Target, a metal-binding protein from Thermoprotei: MQKWVQKMVRSARQYYKLCPYFDKKTLQCFLKLGGKCDRDGRFDTCHVFVEFLQSKYVEYKSKKRVLPMDFLDVTV

Starting binder, a 116-residue nanobody: QLQLVESGGGLVQAGGSMRLSCAASGTSDALIMGWHRQAPGKQRELVAKIVSGYTYYDDSVKGRFTISRDNTKNTVYLQMNSLKVEDTAVYYCAAVTIRPGPSLYWGQGTQVTVSS

The two are predicted to dock like this:
Amino acid sequence: MQKWVQKMVRSARQYYKLCPYFDKKTLQCFLKLGGKCDRDGRFDTCHVFVEFLQSKYVEYKSKKRVLPMDFLDVTV
Amino acid sequence: QLQLVESGGGLVQAGGSMRLSCAASGTSDALIMGWHRQAPGKQRELVAKIVSGYTYYDDSVKGRFTISRDNTKNTVYLQMNSLKVEDTAVYYCAAVTIRPGPSLYWGQGTQVTVSS
Repeated sequence: MQKWVQKMVRSARQYYKLCPYFDKKTLQCFLKLGGKCDRDGRFDTCHVFVEFLQSKYVEYKSKKRVLPMDFLDVTV
Repeated sequence: QLQLVESGGGLVQAGGSMRLSCAASGTSDALIMGWHRQAPGKQRELVAKIVSGYTYYDDSVKGRFTISRDNTKNTVYLQMNSLKVEDTAVYYCAAVTIRPGPSLYWGQGTQVTVSS
């Protein structure tokens, strides 16, 4: 797992107990475009959450953008 | 607010090709766009999604379907090649926005029928 991705998982845990992309009412995952969450909202080892962060890392590096230092800035 | 308008679809013979389009309009930028499908008697399933150039495909369509996105038109495309009868379904465009918070939007659906 990329070091920056690890940092963002830790940063996200400072803000969220449940995955920020988990909809408790429908049990769906926004990162799966409404597919079912198979982790009951746990995200620290969720491959979907980690793959999303990895995709943002690649985007930032390919576009020579500054990597955010805080999870709340990743989706800006 | 985001509205999704699907186009394409119809009847095609097995082995054929078809391209679906989904144009997004509104005040929000979609973080994720993609396609679900629902075959008769089955649950809706994710077919493909695209996030920042990263693509995901269901195993049943990998190698045959290609998702792409034109950010200047806010439009996502699904190129479907080597179509099989099993691909027959209503295909739904979907998009996720994050601001002000996560929201999921759906198109009306377009029928794809693959005949043998």

The site centered on a target loop carrying Phe30 and Leu33. Binder residues Ile32, His36, Leu46, Lys49, Ala94, Val96 and Leu104 surrounded that leucine, while CDR2 lay against the target helix bearing Phe52, Ser55 and Glu59, and CDR3 reached the target's last residues, Thr75 and Val76. Numbering is sequential along each chain and follows no antibody scheme. All structures and outcomes were computed, so they may not reflect real binding.

## Step 1: G34I

The G34I variant was predicted to bind far worse than the start and was dropped. Binder Gly34, in CDR1, had only grazed target Leu33, and with isoleucine no reliable binding pose emerged. Glycine has no side chain, so there may have been no room for a branched one.

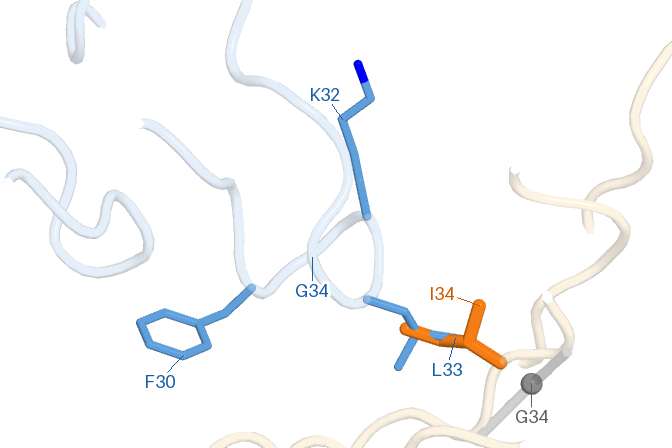
G34I laid onto the earlier pose beside target Phe30, Lys32 and Leu33, with the old residue gray, the new side chain orange and target residues blue. These views use one predicted model apiece and draw its polar contacts as dashes; the text counts only contacts that most of the models share.

## Step 2: Y54S+S103R

Y54S+S103R gave a likely better binder, by prediction, and became the running best. In CDR2, Tyr54 had rested against target Ser55 and Val58, whereas the smaller serine kept only Ser55. CDR3 position 103 skimmed target Phe30 before and after. These contacts did not explain the gain, and neither mutation was tested alone.

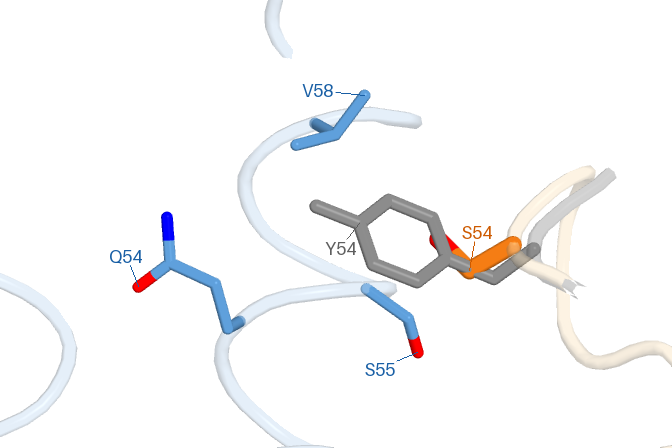
Y54S beside target Gln54, Ser55 and Val58.

## Step 3: G34Y

G34Y was expected to weaken binding greatly and was discarded. The glycine's faint contact with target Leu33 gave way to a complex that could not be placed with confidence. An aromatic ring thus fared like the aliphatic isoleucine, again suggesting a lack of space.

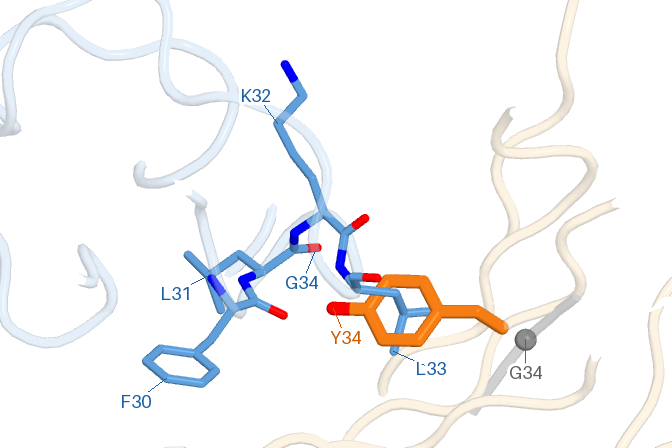
G34Y overlaid on the earlier pose, with target residues Phe30 to Gly34.

## Step 4: G34A+P102L

As computed, G34A+P102L appeared to compromise binding severely and was rejected. Binder Gly34 had bordered target Leu33, and Pro102 in CDR3 had leaned on target Phe30, but the variant had no dependable pose. Perhaps even a methyl group was too much at position 34, or perhaps CDR3 needed proline's rigidity.

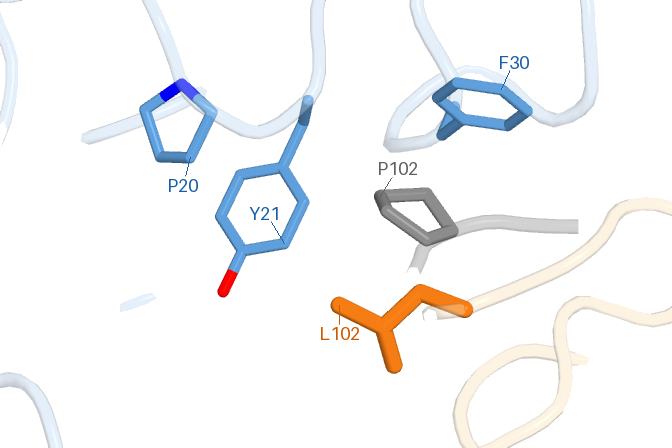
P102L overlaid on the earlier pose, near target Pro20, Tyr21 and Phe30.

## Step 5: L31M+K49I

The L31M+K49I variant was predicted to bind about as well as the running best and was not kept. In CDR1, Met31 preserved the leucine's contact with target Phe52 and added Val76. In CDR2, Lys49 had hydrogen-bonded to the backbone of target Leu31, while Ile49 instead lay against target Lys32 and Leu33. New nonpolar contact may have offset the lost bond.

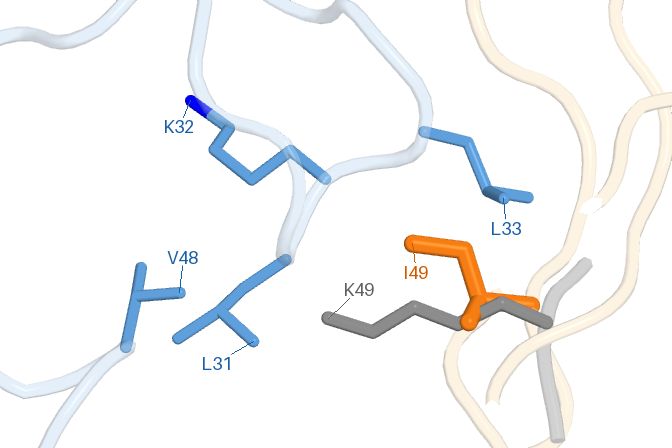
K49I among target Leu31, Lys32, Leu33 and Val48.

## Step 6: I98N+R103V

I98N+R103V was modelled as on par with the running best, which stayed. In CDR3, Ile98 had pressed on target Thr75, whereas the polar asparagine only brushed Tyr21, Val74, Thr75 and Val76. Binder position 103 remained at the fringe of target Phe30, and binder Ser54 gained a hydrogen bond to target Ser55, possibly compensating for the looser packing.

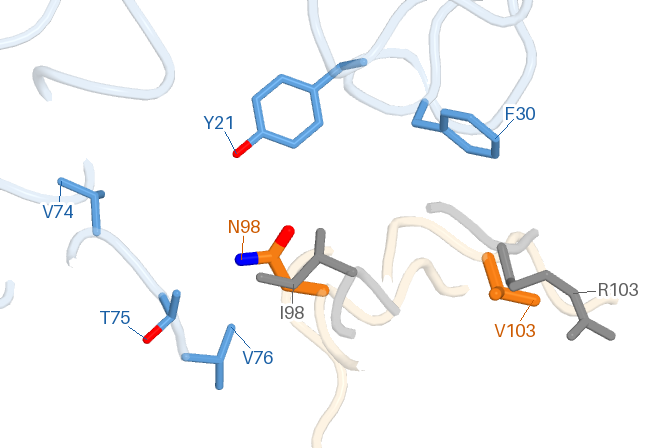
I98N+R103V with target Tyr21, Phe30, Thr75 and Val76.

## Step 7: I32W

The expectation for I32W was much weaker binding, and it was dropped. Ile32 in CDR1 had fitted against target Leu31 and Leu33, but tryptophan left no convincing pose. Both side chains are hydrophobic, so the bulk of the double ring was the likelier problem.

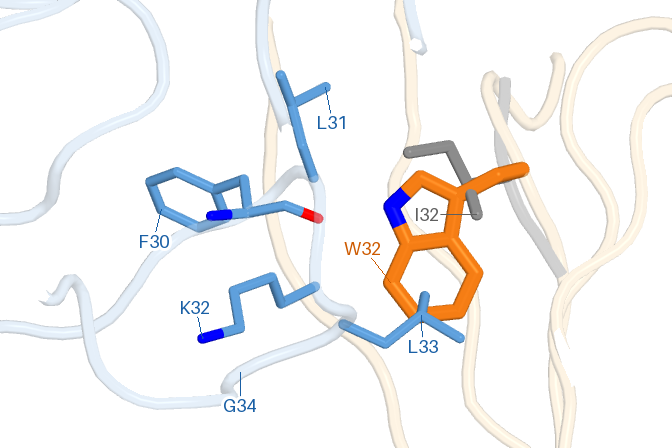
I32W placed on the earlier pose, beside target residues Phe30 to Gly34.

## Step 8: P102M+L104Y

In the prediction, P102M+L104Y appeared to damage binding badly and was rejected. Binder Pro102 and Leu104 had both covered target Phe30, with the leucine also meeting Leu33, and the variant could not be reliably positioned. Losing proline's constraint, adding a larger and more polar ring, or both may have disturbed this nonpolar patch.

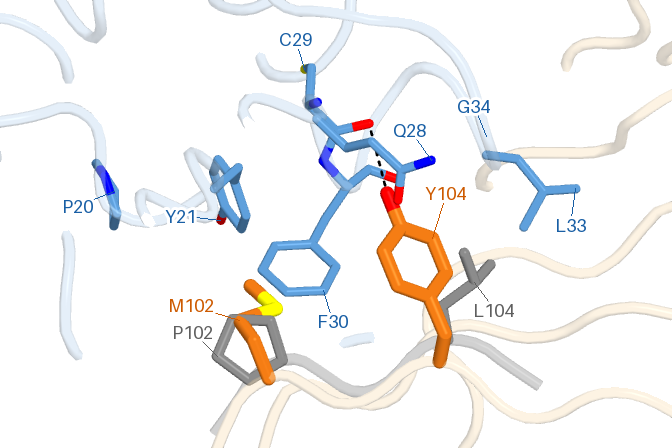
P102M+L104Y near target Pro20, Tyr21, Gln28, Phe30 and Leu33.

## Step 9: S52H

The S52H variant was predicted to bind worse and was set aside. Ser52 in CDR2 had hydrogen-bonded to target Glu59. Histidine lay against target Ser55, Lys56 and Glu59 without that bond, and binder Ile98 shifted from target Thr75 to Val76. Broader contact did not help, perhaps because the ring was too large to sit comfortably against the helix.

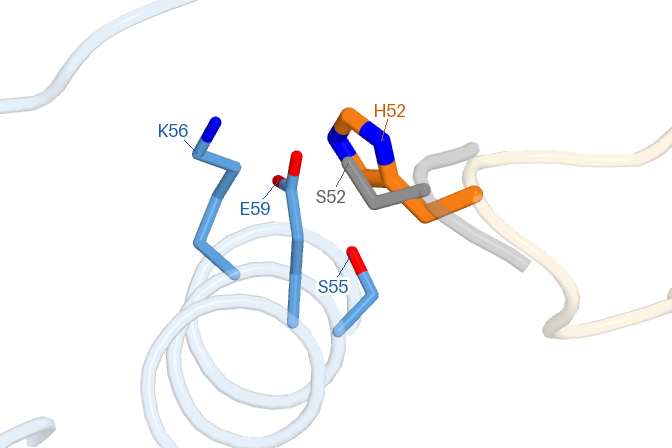
S52H facing target Ser55, Lys56 and Glu59.

## Step 10: L31F+A94D+V96I

L31F+A94D+V96I gave a far poorer predicted binder, with no trustworthy pose, and was discarded. Binder Leu31 had contacted target Phe52, Ala94 had met target Leu33, and Val96 had spanned target Phe30 and Leu33. Burying a charged aspartate beside a leucine was a plausible cause, although the two enlarged hydrophobic side chains could also have crowded the site.

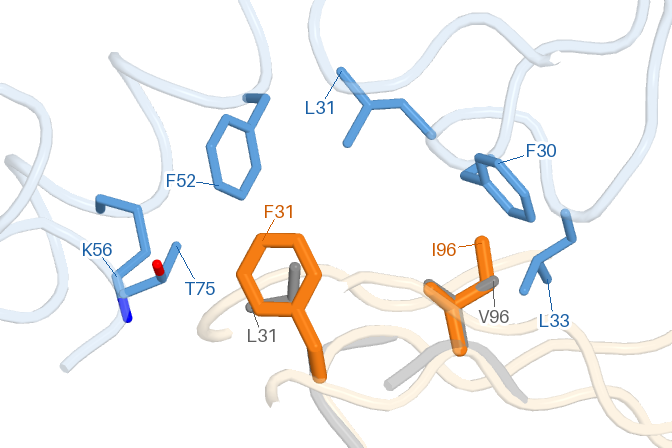
L31F and V96I laid onto the earlier pose, with target Phe30, Leu33 and Phe52.

## Step 11: I32V+M33T

I32V+M33T was expected to leave binding about unchanged and was not carried forward. Binder Val32 retained the isoleucine's contacts with target Leu31 and Leu33, while binder position 33 stayed in marginal contact with target Leu33. Both CDR1 positions apparently tolerated a smaller side chain.

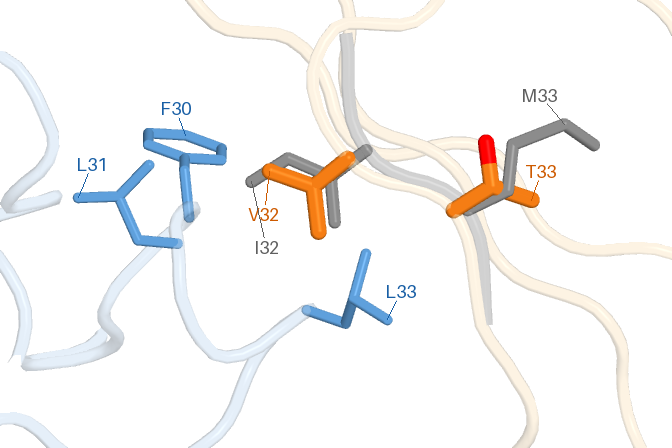
I32V+M33T beside target Phe30, Leu31 and Leu33.

## Step 12: D29P+S52G

As modelled, D29P+S52G appeared to boost binding, and it became the running best. In CDR1, Asp29 had made no stable contact, and proline just reached target Val76. Binder Gly52 gave up the hydrogen bond to target Glu59 and merely brushed it, so that bond seemed dispensable. Proline may have stiffened CDR1, or glycine may have eased the fit against the helix, but their effects could not be separated.

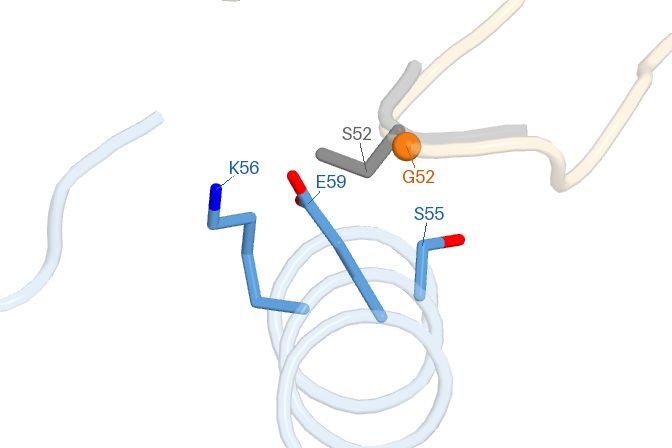
S52G opposite target Ser55, Lys56 and Glu59.

## Step 13: Y56W

The Y56W variant was predicted to bind better and took over as the running best. Neither tyrosine nor the larger tryptophan at this CDR2 position touched the target consistently. The gain belonged to this one mutation, but the contacts did not explain it.

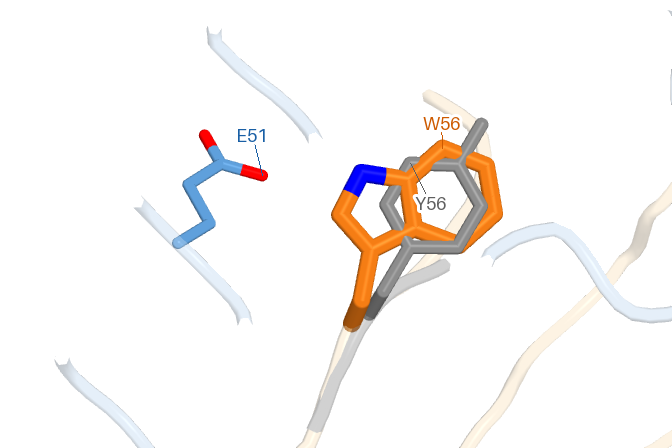
Y56W shown with target Glu51.

## Step 14: G34V+A95R+P102N

G34V+A95R+P102N was computed to be a much poorer binder and was dropped. Binder Gly34 and Ala95, the latter in CDR3, had lightly touched target Leu33, and Pro102 had rested on target Phe30. No clear pose remained. Crowding at 34, a long charged side chain at 95 and the loss of proline could each have contributed.

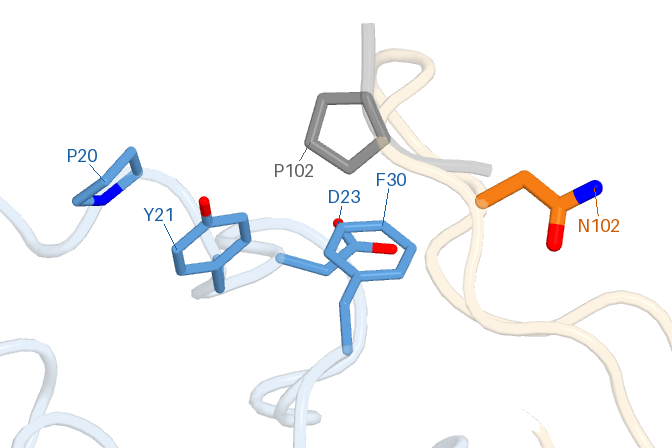
P102N overlaid on the earlier pose, near target Pro20, Tyr21, Asp23 and Phe30.

## Step 15: L31I+S54G+I98Y

L31I+S54G+I98Y was expected to weaken binding sharply and was rejected. Binder Leu31 by now lay against target Phe52 and Val76, but isoleucine, which branches nearer the backbone, lost both and only grazed Thr75. Binder Gly54 kept little of the serine's contact with target Ser55. Binder Tyr98 settled against target Tyr21 and Thr75, where Ile98 had just skimmed Tyr21 and Val74. The lost packing may have outweighed this addition, or the tyrosine itself may have been disruptive.

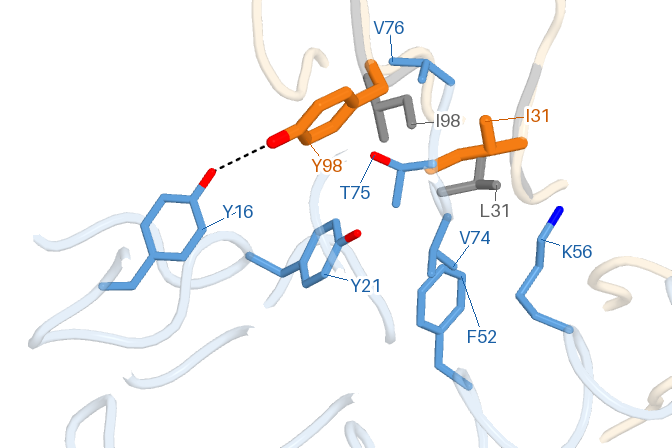
L31I and I98Y with target Tyr21, Phe52, Thr75 and Val76.

## Step 16: A30I+I32L+R99H

By computation, A30I+I32L+R99H appeared to improve binding, and it became the running best. CDR1 position 30 still only brushed target Val76, and binder Leu32 kept the contacts with target Leu31 and Leu33. In CDR3, His99 lost the arginine's glancing contacts with target Leu72 and Thr75. Leucine may have fitted the loop better, but the contacts singled out no cause.

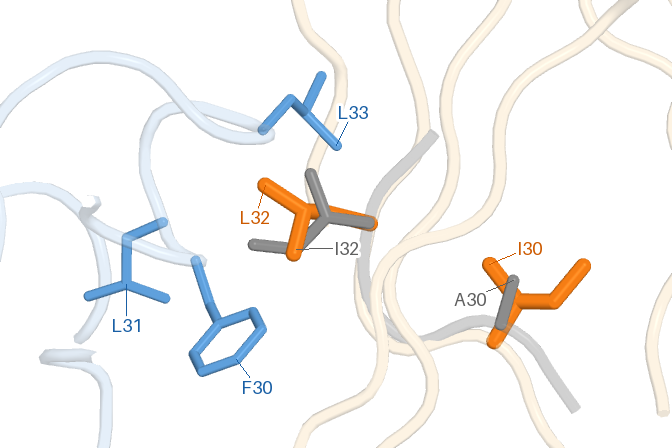
A30I and I32L with target Phe30, Leu31 and Leu33.

## Step 17: L31G+R103H

The L31G+R103H variant was predicted to bind worse and was not kept. Binder Leu31 had nestled among target Tyr21, Phe52 and Val76, whereas glycine retained only a trace of contact with Val76. Binder position 103 remained peripheral to target Phe30, so emptying the hydrophobic niche was the likelier cause.

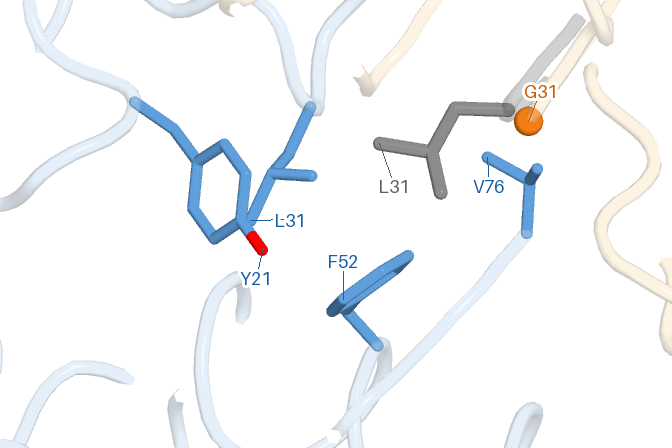
Binder L31G beside target Tyr21, Leu31, Phe52 and Val76.

## What the predictions favored

The overall best design came from step 16: QLQLVESGGGLVQAGGSMRLSCAASGTSPILLMGWHRQAPGKQRELVAKIVGGSTWYDDSVKGRFTISRDNTKNTVYLQMNSLKVEDTAVYYCAAVTIHPGPRLYWGQGTQVTVSS

It carried D29P+A30I+I32L+S52G+Y54S+Y56W+R99H+S103R and was predicted to bind far better than the start, with a confidently modelled interface.

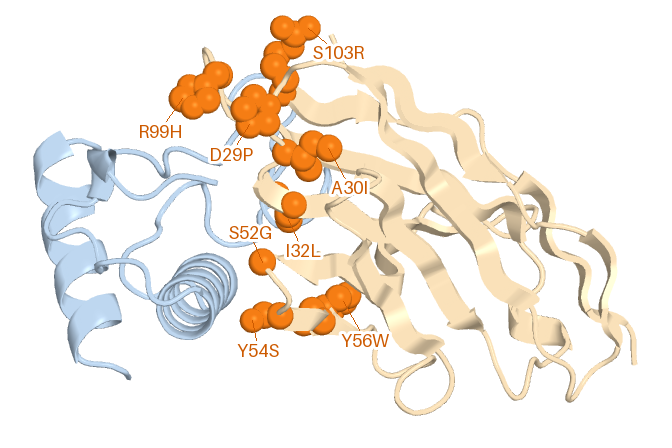
The final complex, with the target pale blue, the binder pale orange and side chains that differ from the start as orange spheres.

The predictions favored a close, largely nonpolar enclosure for target Leu33, formed by binder Leu32, His36, Leu46, Ala94, Val96 and Leu104, with Val96, Pro102 and Leu104 covering target Phe30. Binder His36 and Lys49 hydrogen-bonded to that loop's backbone, although the lysine was replaceable alongside L31M. Binder position 32 suited a medium aliphatic side chain, and position 31 suited leucine or possibly methionine, reaching target Phe52 and Val76. In CDR2, the favored designs had small residues at 52 and 54, facing the helix, and tryptophan at 56.

The predictions argued against bulk at binder position 34, where every variant lacking glycine lost its pose, and against tryptophan at 32 or histidine at 52. Replacing Pro102 or Leu104, placing charge at 94 or 95, and putting glycine or isoleucine at 31 also looked unfavorable, though these were tested only alongside other mutations.